The starting design was a nanobody modelled against a DUF4174 domain-containing protein from Alphaproteobacteria.

Target: MRKFSLLTLVLSLFAGIAIAQESGDPLAQYKWVSRPLVIFAESPFDPRFVLQMEMLAEDPDVLLERDVVILTDTEVDAYGPLRERLRPYEFTLVLLDKEGNVVLRKSSPWTPRELSRTIDKLPMRKDEIDRS

Starting nanobody: QVQLVESGGGLVQAGGSLRLSCAASGFSFDIIMIAWYRQAPGKEREWVAAIIVVVGTTKYADSVKGRFTISRDNAKNTVYLQMNSLKPEDTAVYYCYVLPDRSYWGQGTQVTVSA

Residues are numbered sequentially along each chain, without an antibody numbering scheme. Every structure, and every gain, loss or tie described here, was a computed estimate and not a measurement.

The nanobody lay across a helical stretch of the target. From CDR1, I32 and M33 met target M53, with I32 also reaching F49 and M33 reaching A57. In CDR2, I52 rested on target M53 and E54, V54 on P44 and F45, V55 on F45 and V50, and K59 on E54. From CDR3, L99 touched target I70 and R102 hydrogen-bonded to Q29. Framework residues Y37, W47 and W105 covered target A57, E58, P60 and L64, while R45 formed a salt bridge with target D61.

## Step 1: V55I and D101V

Changing V55I in CDR2 and D101V in CDR3 together made the design rank worse than the start. Binder V55 had sat against target F45 and V50, while D101 only grazed Y30, V69, I70 and L71. The variant could not be placed reliably, so neither change could be singled out.

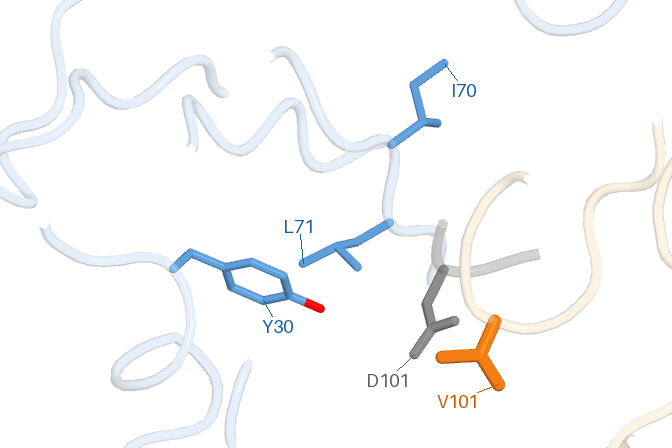
D101V near target Y30, I70 and L71, with the variant laid onto the earlier pose; the old side chain is gray, the new one orange and the target's residues blue. Only one of the repeated predictions is pictured each time, with dashes for its possible hydrogen bonds; the text goes by what most predictions agree on, which may be fewer bonds.

## Step 2: M33L and I52K

With M33L in CDR1 and I52K in CDR2, predicted affinity fell sharply. Both original side chains had leaned on target M53, and the variant had no dependable pose. A charged lysine might sit poorly on that nonpolar surface, but its effect was not separated from the leucine's.

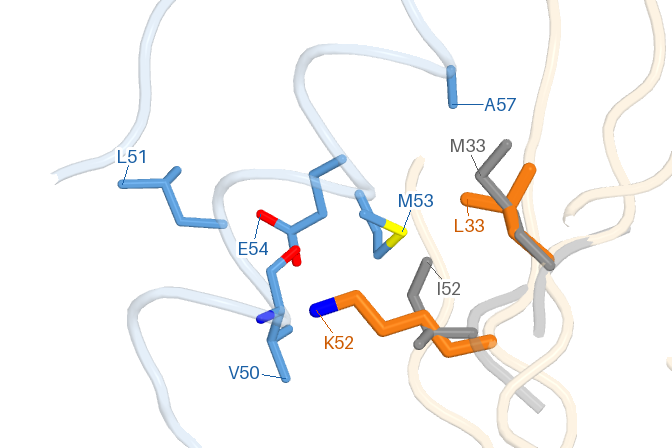
I52K and M33L near target M53, E54 and A57, with the variant laid onto the earlier pose.

## Step 3: V55I

V55I alone was predicted to be neutral, and the starting design remained the current lead. The isoleucine kept target F45 but lost V50, while binder K59 gained a salt bridge with target E58. The extra methylene brought no net advantage.

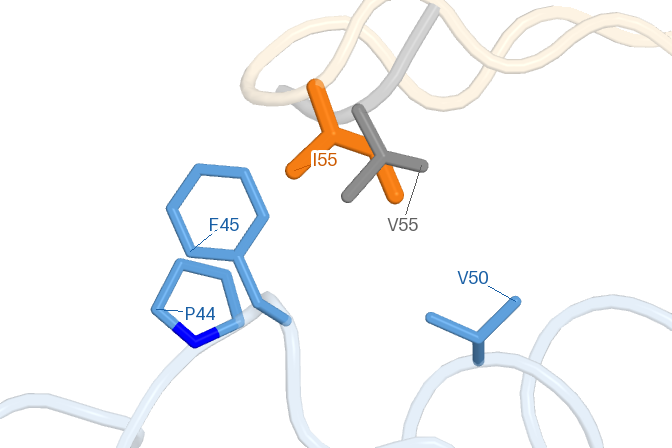
V55I beside target P44, F45 and V50.

## Step 4: L99A

The calculation disfavored L99A in CDR3. Leucine had rested against I70 on a target strand, and the alanine variant's placement was uncertain. Cutting the side chain back to a methyl group probably sacrificed useful hydrophobic contact.

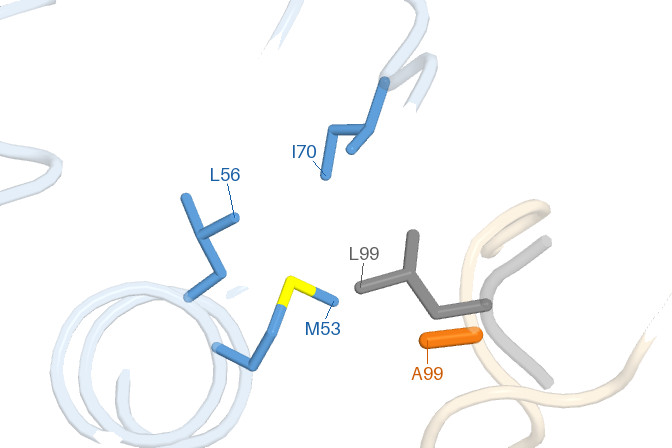
L99A with target M53, L56 and I70.

## Step 5: P100S

P100S, also in CDR3, ranked better and became the current lead. Proline had only brushed target I70, whereas serine made a backbone hydrogen bond to T72, although binder W105 lost contact with target P60. Replacing proline frees an amide NH and relaxes the backbone, which may have let the loop settle against the target strand.

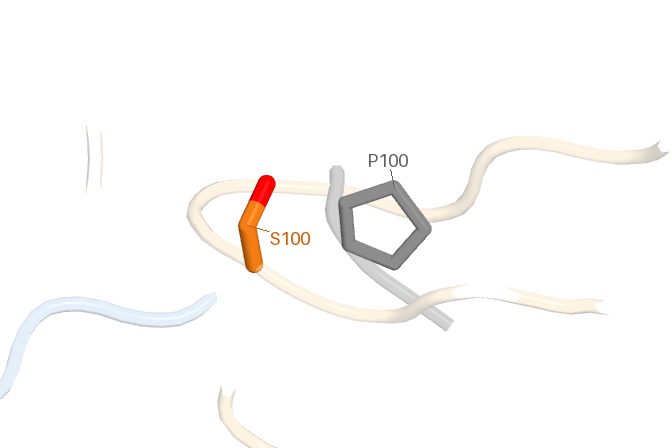
P100S, with no target residue close enough to be drawn.

## Step 6: I52L and L99F

Predicted affinity fell when I52L and L99F were added to the current lead. Binder I52 had contacted target M53 and E54, and L99 now lay on both I70 and T72. The replacements were still hydrophobic, so shape may have mattered, but without a trustworthy pose the loss could not be assigned to either.

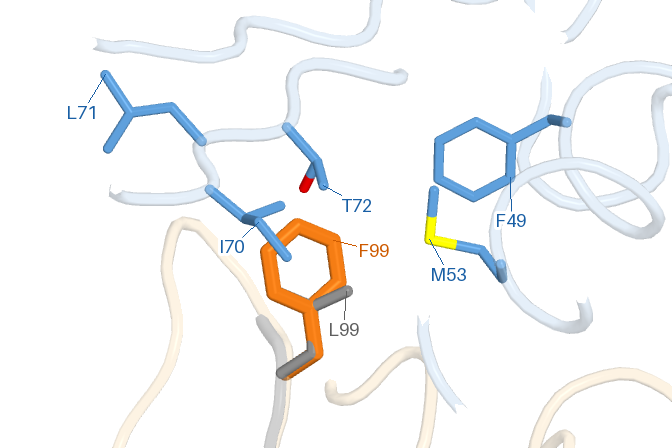
L99F near target M53, I70 and T72, with the variant laid onto the earlier pose.

## Step 7: V55D

V55D was predicted to be strongly deleterious. In the current lead, binder V55 rested on target V50, and the aspartate variant found no convincing pose. A carboxylate is costly to strip of water, and a nonpolar neighbor would presumably offer nothing in return.

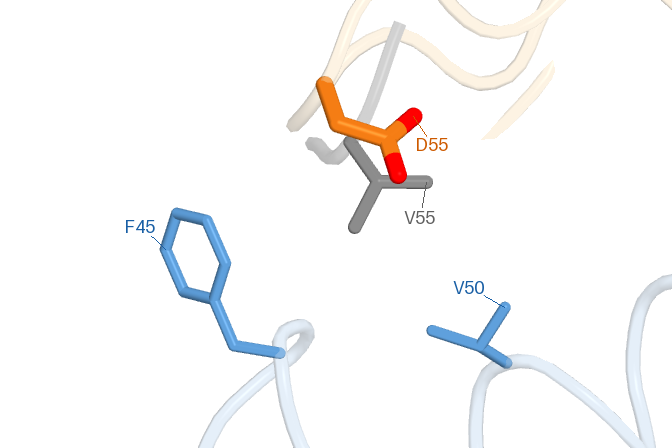
V55D near target F45 and V50, with the variant laid onto the earlier pose.

## Step 8: V55H

V55H ranked far worse than the current lead. Valine's contact with target V50 again gave way to an unreliable model. Histidine is both larger and more polar, so together with aspartate it suggested a site suited to a compact, nonpolar side chain.

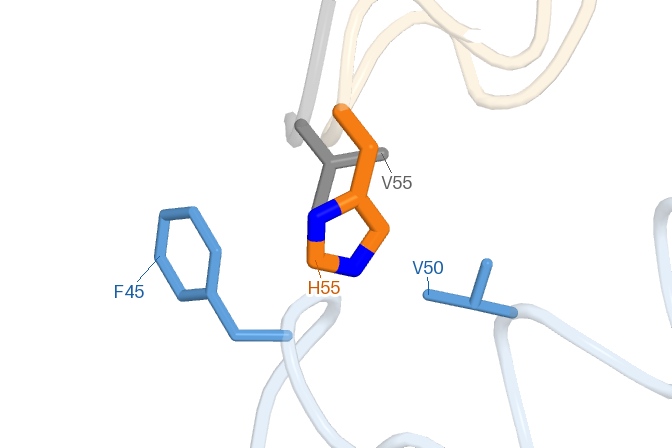
V55H beside target F45 and V50.

## Step 9: S28T and S103G

The pair S28T in CDR1 and S103G in CDR3 was favored by the calculation, and both were carried forward. Binder position 28 made no consistent target contact before or after, and position 103 only skimmed target I70 in either form. The contacts did not explain the gain or show which change produced it.

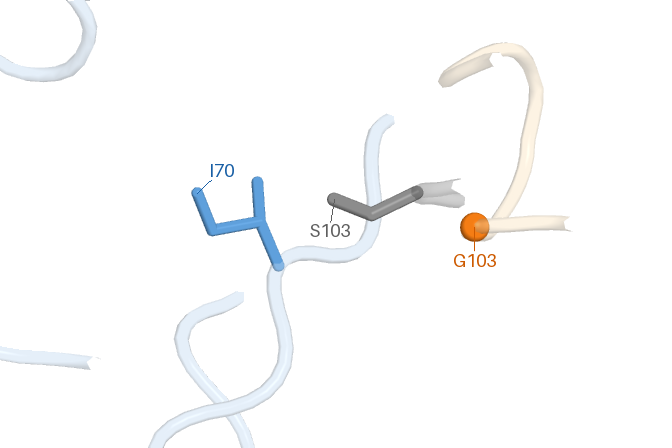
S103G next to target I70.

## Step 10: D30P

Predicted affinity rose with D30P in CDR1, making this the current lead. The binder's aspartate had sat close to E75 in a target loop, putting like charges together, whereas proline rested against that glutamate. Relief of the repulsion was a likely reason, perhaps helped by a stiffer CDR1.

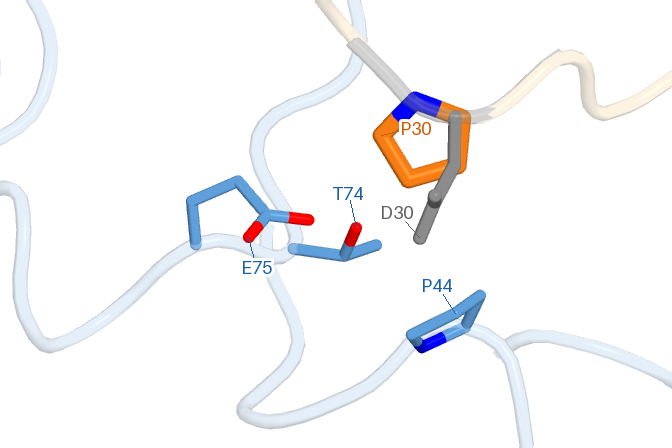
D30P with target P44, T74 and E75.

## Step 11: D101V

On its own, D101V was strongly disfavored by the calculation. Binder D101 now shared a main-chain hydrogen bond with target T72, and valine kept it. Elsewhere, binder P30 lost target E75, I52 lost A57, Y37 traded L64 for P60, and W47 gained A57 and E58. Aspartate may have helped hold the overall pose, though the local contacts did not show how.

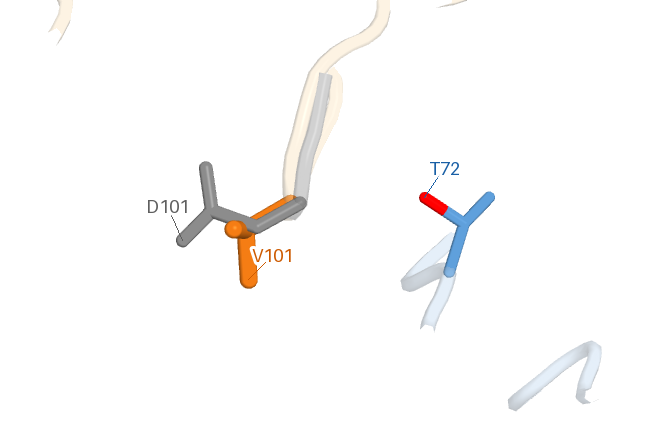
D101V beside target T72.

## Step 12: M33I and V55I

Combining M33I with V55I produced a design that ranked far worse. Binder M33 had hardly reached target A57; its replacement contacted M53, which binder I52 lost. I55 kept target V50 and added E54. One isoleucine may have displaced another from M53, but the paired changes left that uncertain.

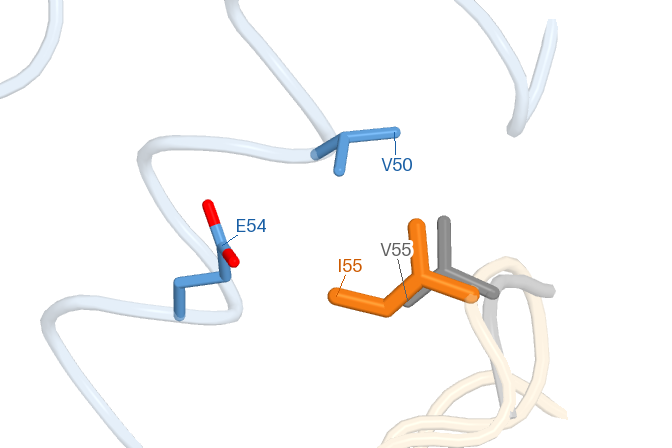
V55I with target V50 and E54.

## Step 13: I32L and D101V

I32L together with D101V caused a large fall in predicted affinity. Binder L32 kept target F49 but exchanged M53 for T72, while V101 preserved the main-chain bond to T72. Binder M33 picked up target M53, P30 lost E75, and the framework contacts shifted. Since D101V alone had already fared so poorly, little could be concluded about I32L.

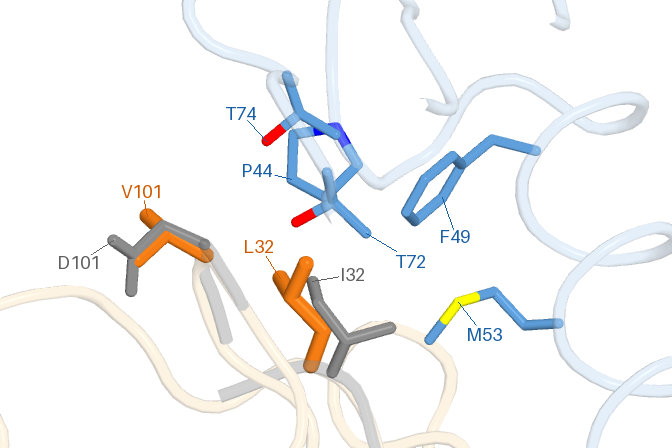
I32L and D101V among target F49, M53 and T72.

## Step 14: G56N

G56N in CDR2 was predicted to be deleterious. Neither residue made lasting contact with the target, yet binder Y37 moved from target L64 to A57 and P60, and W47 lost P60 and its backbone bond to D61. Binder E44 also approached the like-charged target D61. Glycine may have permitted a loop shape that supported the earlier pose.

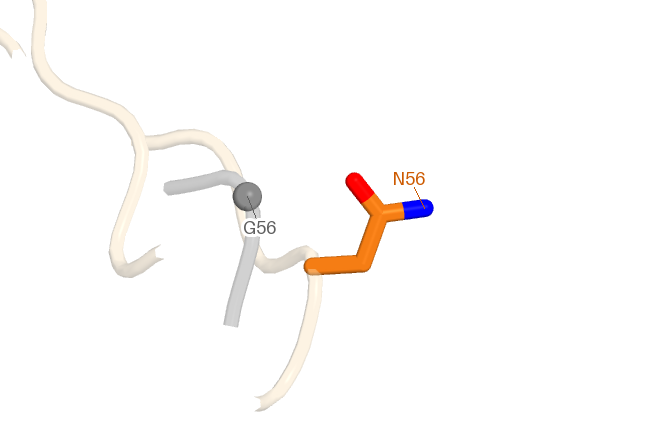
G56N, with no target residue close enough to be drawn.

## Step 15: V55I

V55I, tried alone on the current lead, ranked worse. Both side chains touched target V50, so the contacts gave no clear reason. A change predicted to be neutral in the starting design now carried a cost, though a smaller one than with M33I in step 12, suggesting that M33I had added to that loss.

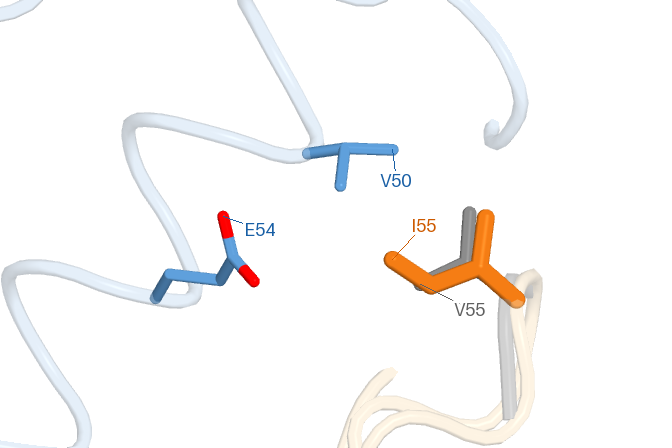
V55I near target V50 and E54, with the old binder laid onto the new pose.

## The resulting design

The best design came from step 10 and carried S28T, D30P, P100S and S103G. It ranked far better than the start, and its interface was predicted with moderate confidence.

Final nanobody: QVQLVESGGGLVQAGGSLRLSCAASGFTFPIIMIAWYRQAPGKEREWVAAIIVVVGTTKYADSVKGRFTISRDNAKNTVYLQMNSLKPEDTAVYYCYVLSDRGYWGQGTQVTVSA

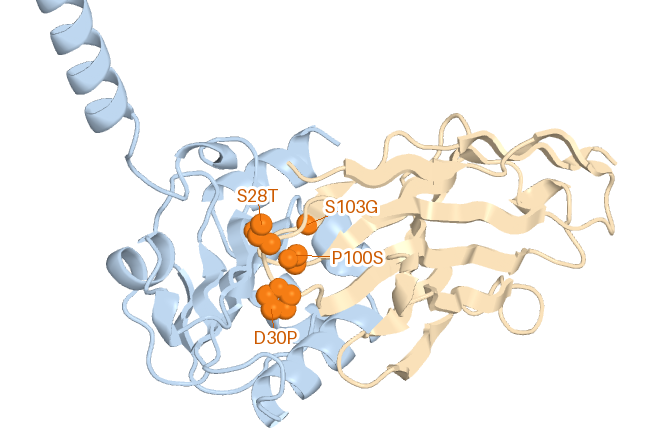
The whole final complex, with the target pale blue, the binder pale orange and the side chains that differ from the start as orange spheres.

## What the target wants

The predictions favored a nonpolar core over the target's helical face: binder I32 on F49 and M53, I52 on M53, E54 and A57, V54 on the loop residues P44 and F45, and V55 on V50. At position 55, isoleucine at best tied with valine, and aspartate and histidine fared far worse. Positions 32, 33 and 52 were only changed in pairs, so their exact preferences remained open. Alongside this core, binder K59 formed a salt bridge with target E58, Y37 covered L64, and W47 met P60 and D61.

At the target strand, the calculation favored leucine over alanine at binder position 99, against I70 and T72, followed by S100 and D101 making backbone hydrogen bonds to T72. Near target E75 it favored uncharged contact, supplied by binder F29 and P30. By these predictions, the things to avoid were an acid at binder position 30, bulk or polarity at 55, asparagine in place of G56, proline at 100 and valine at 101.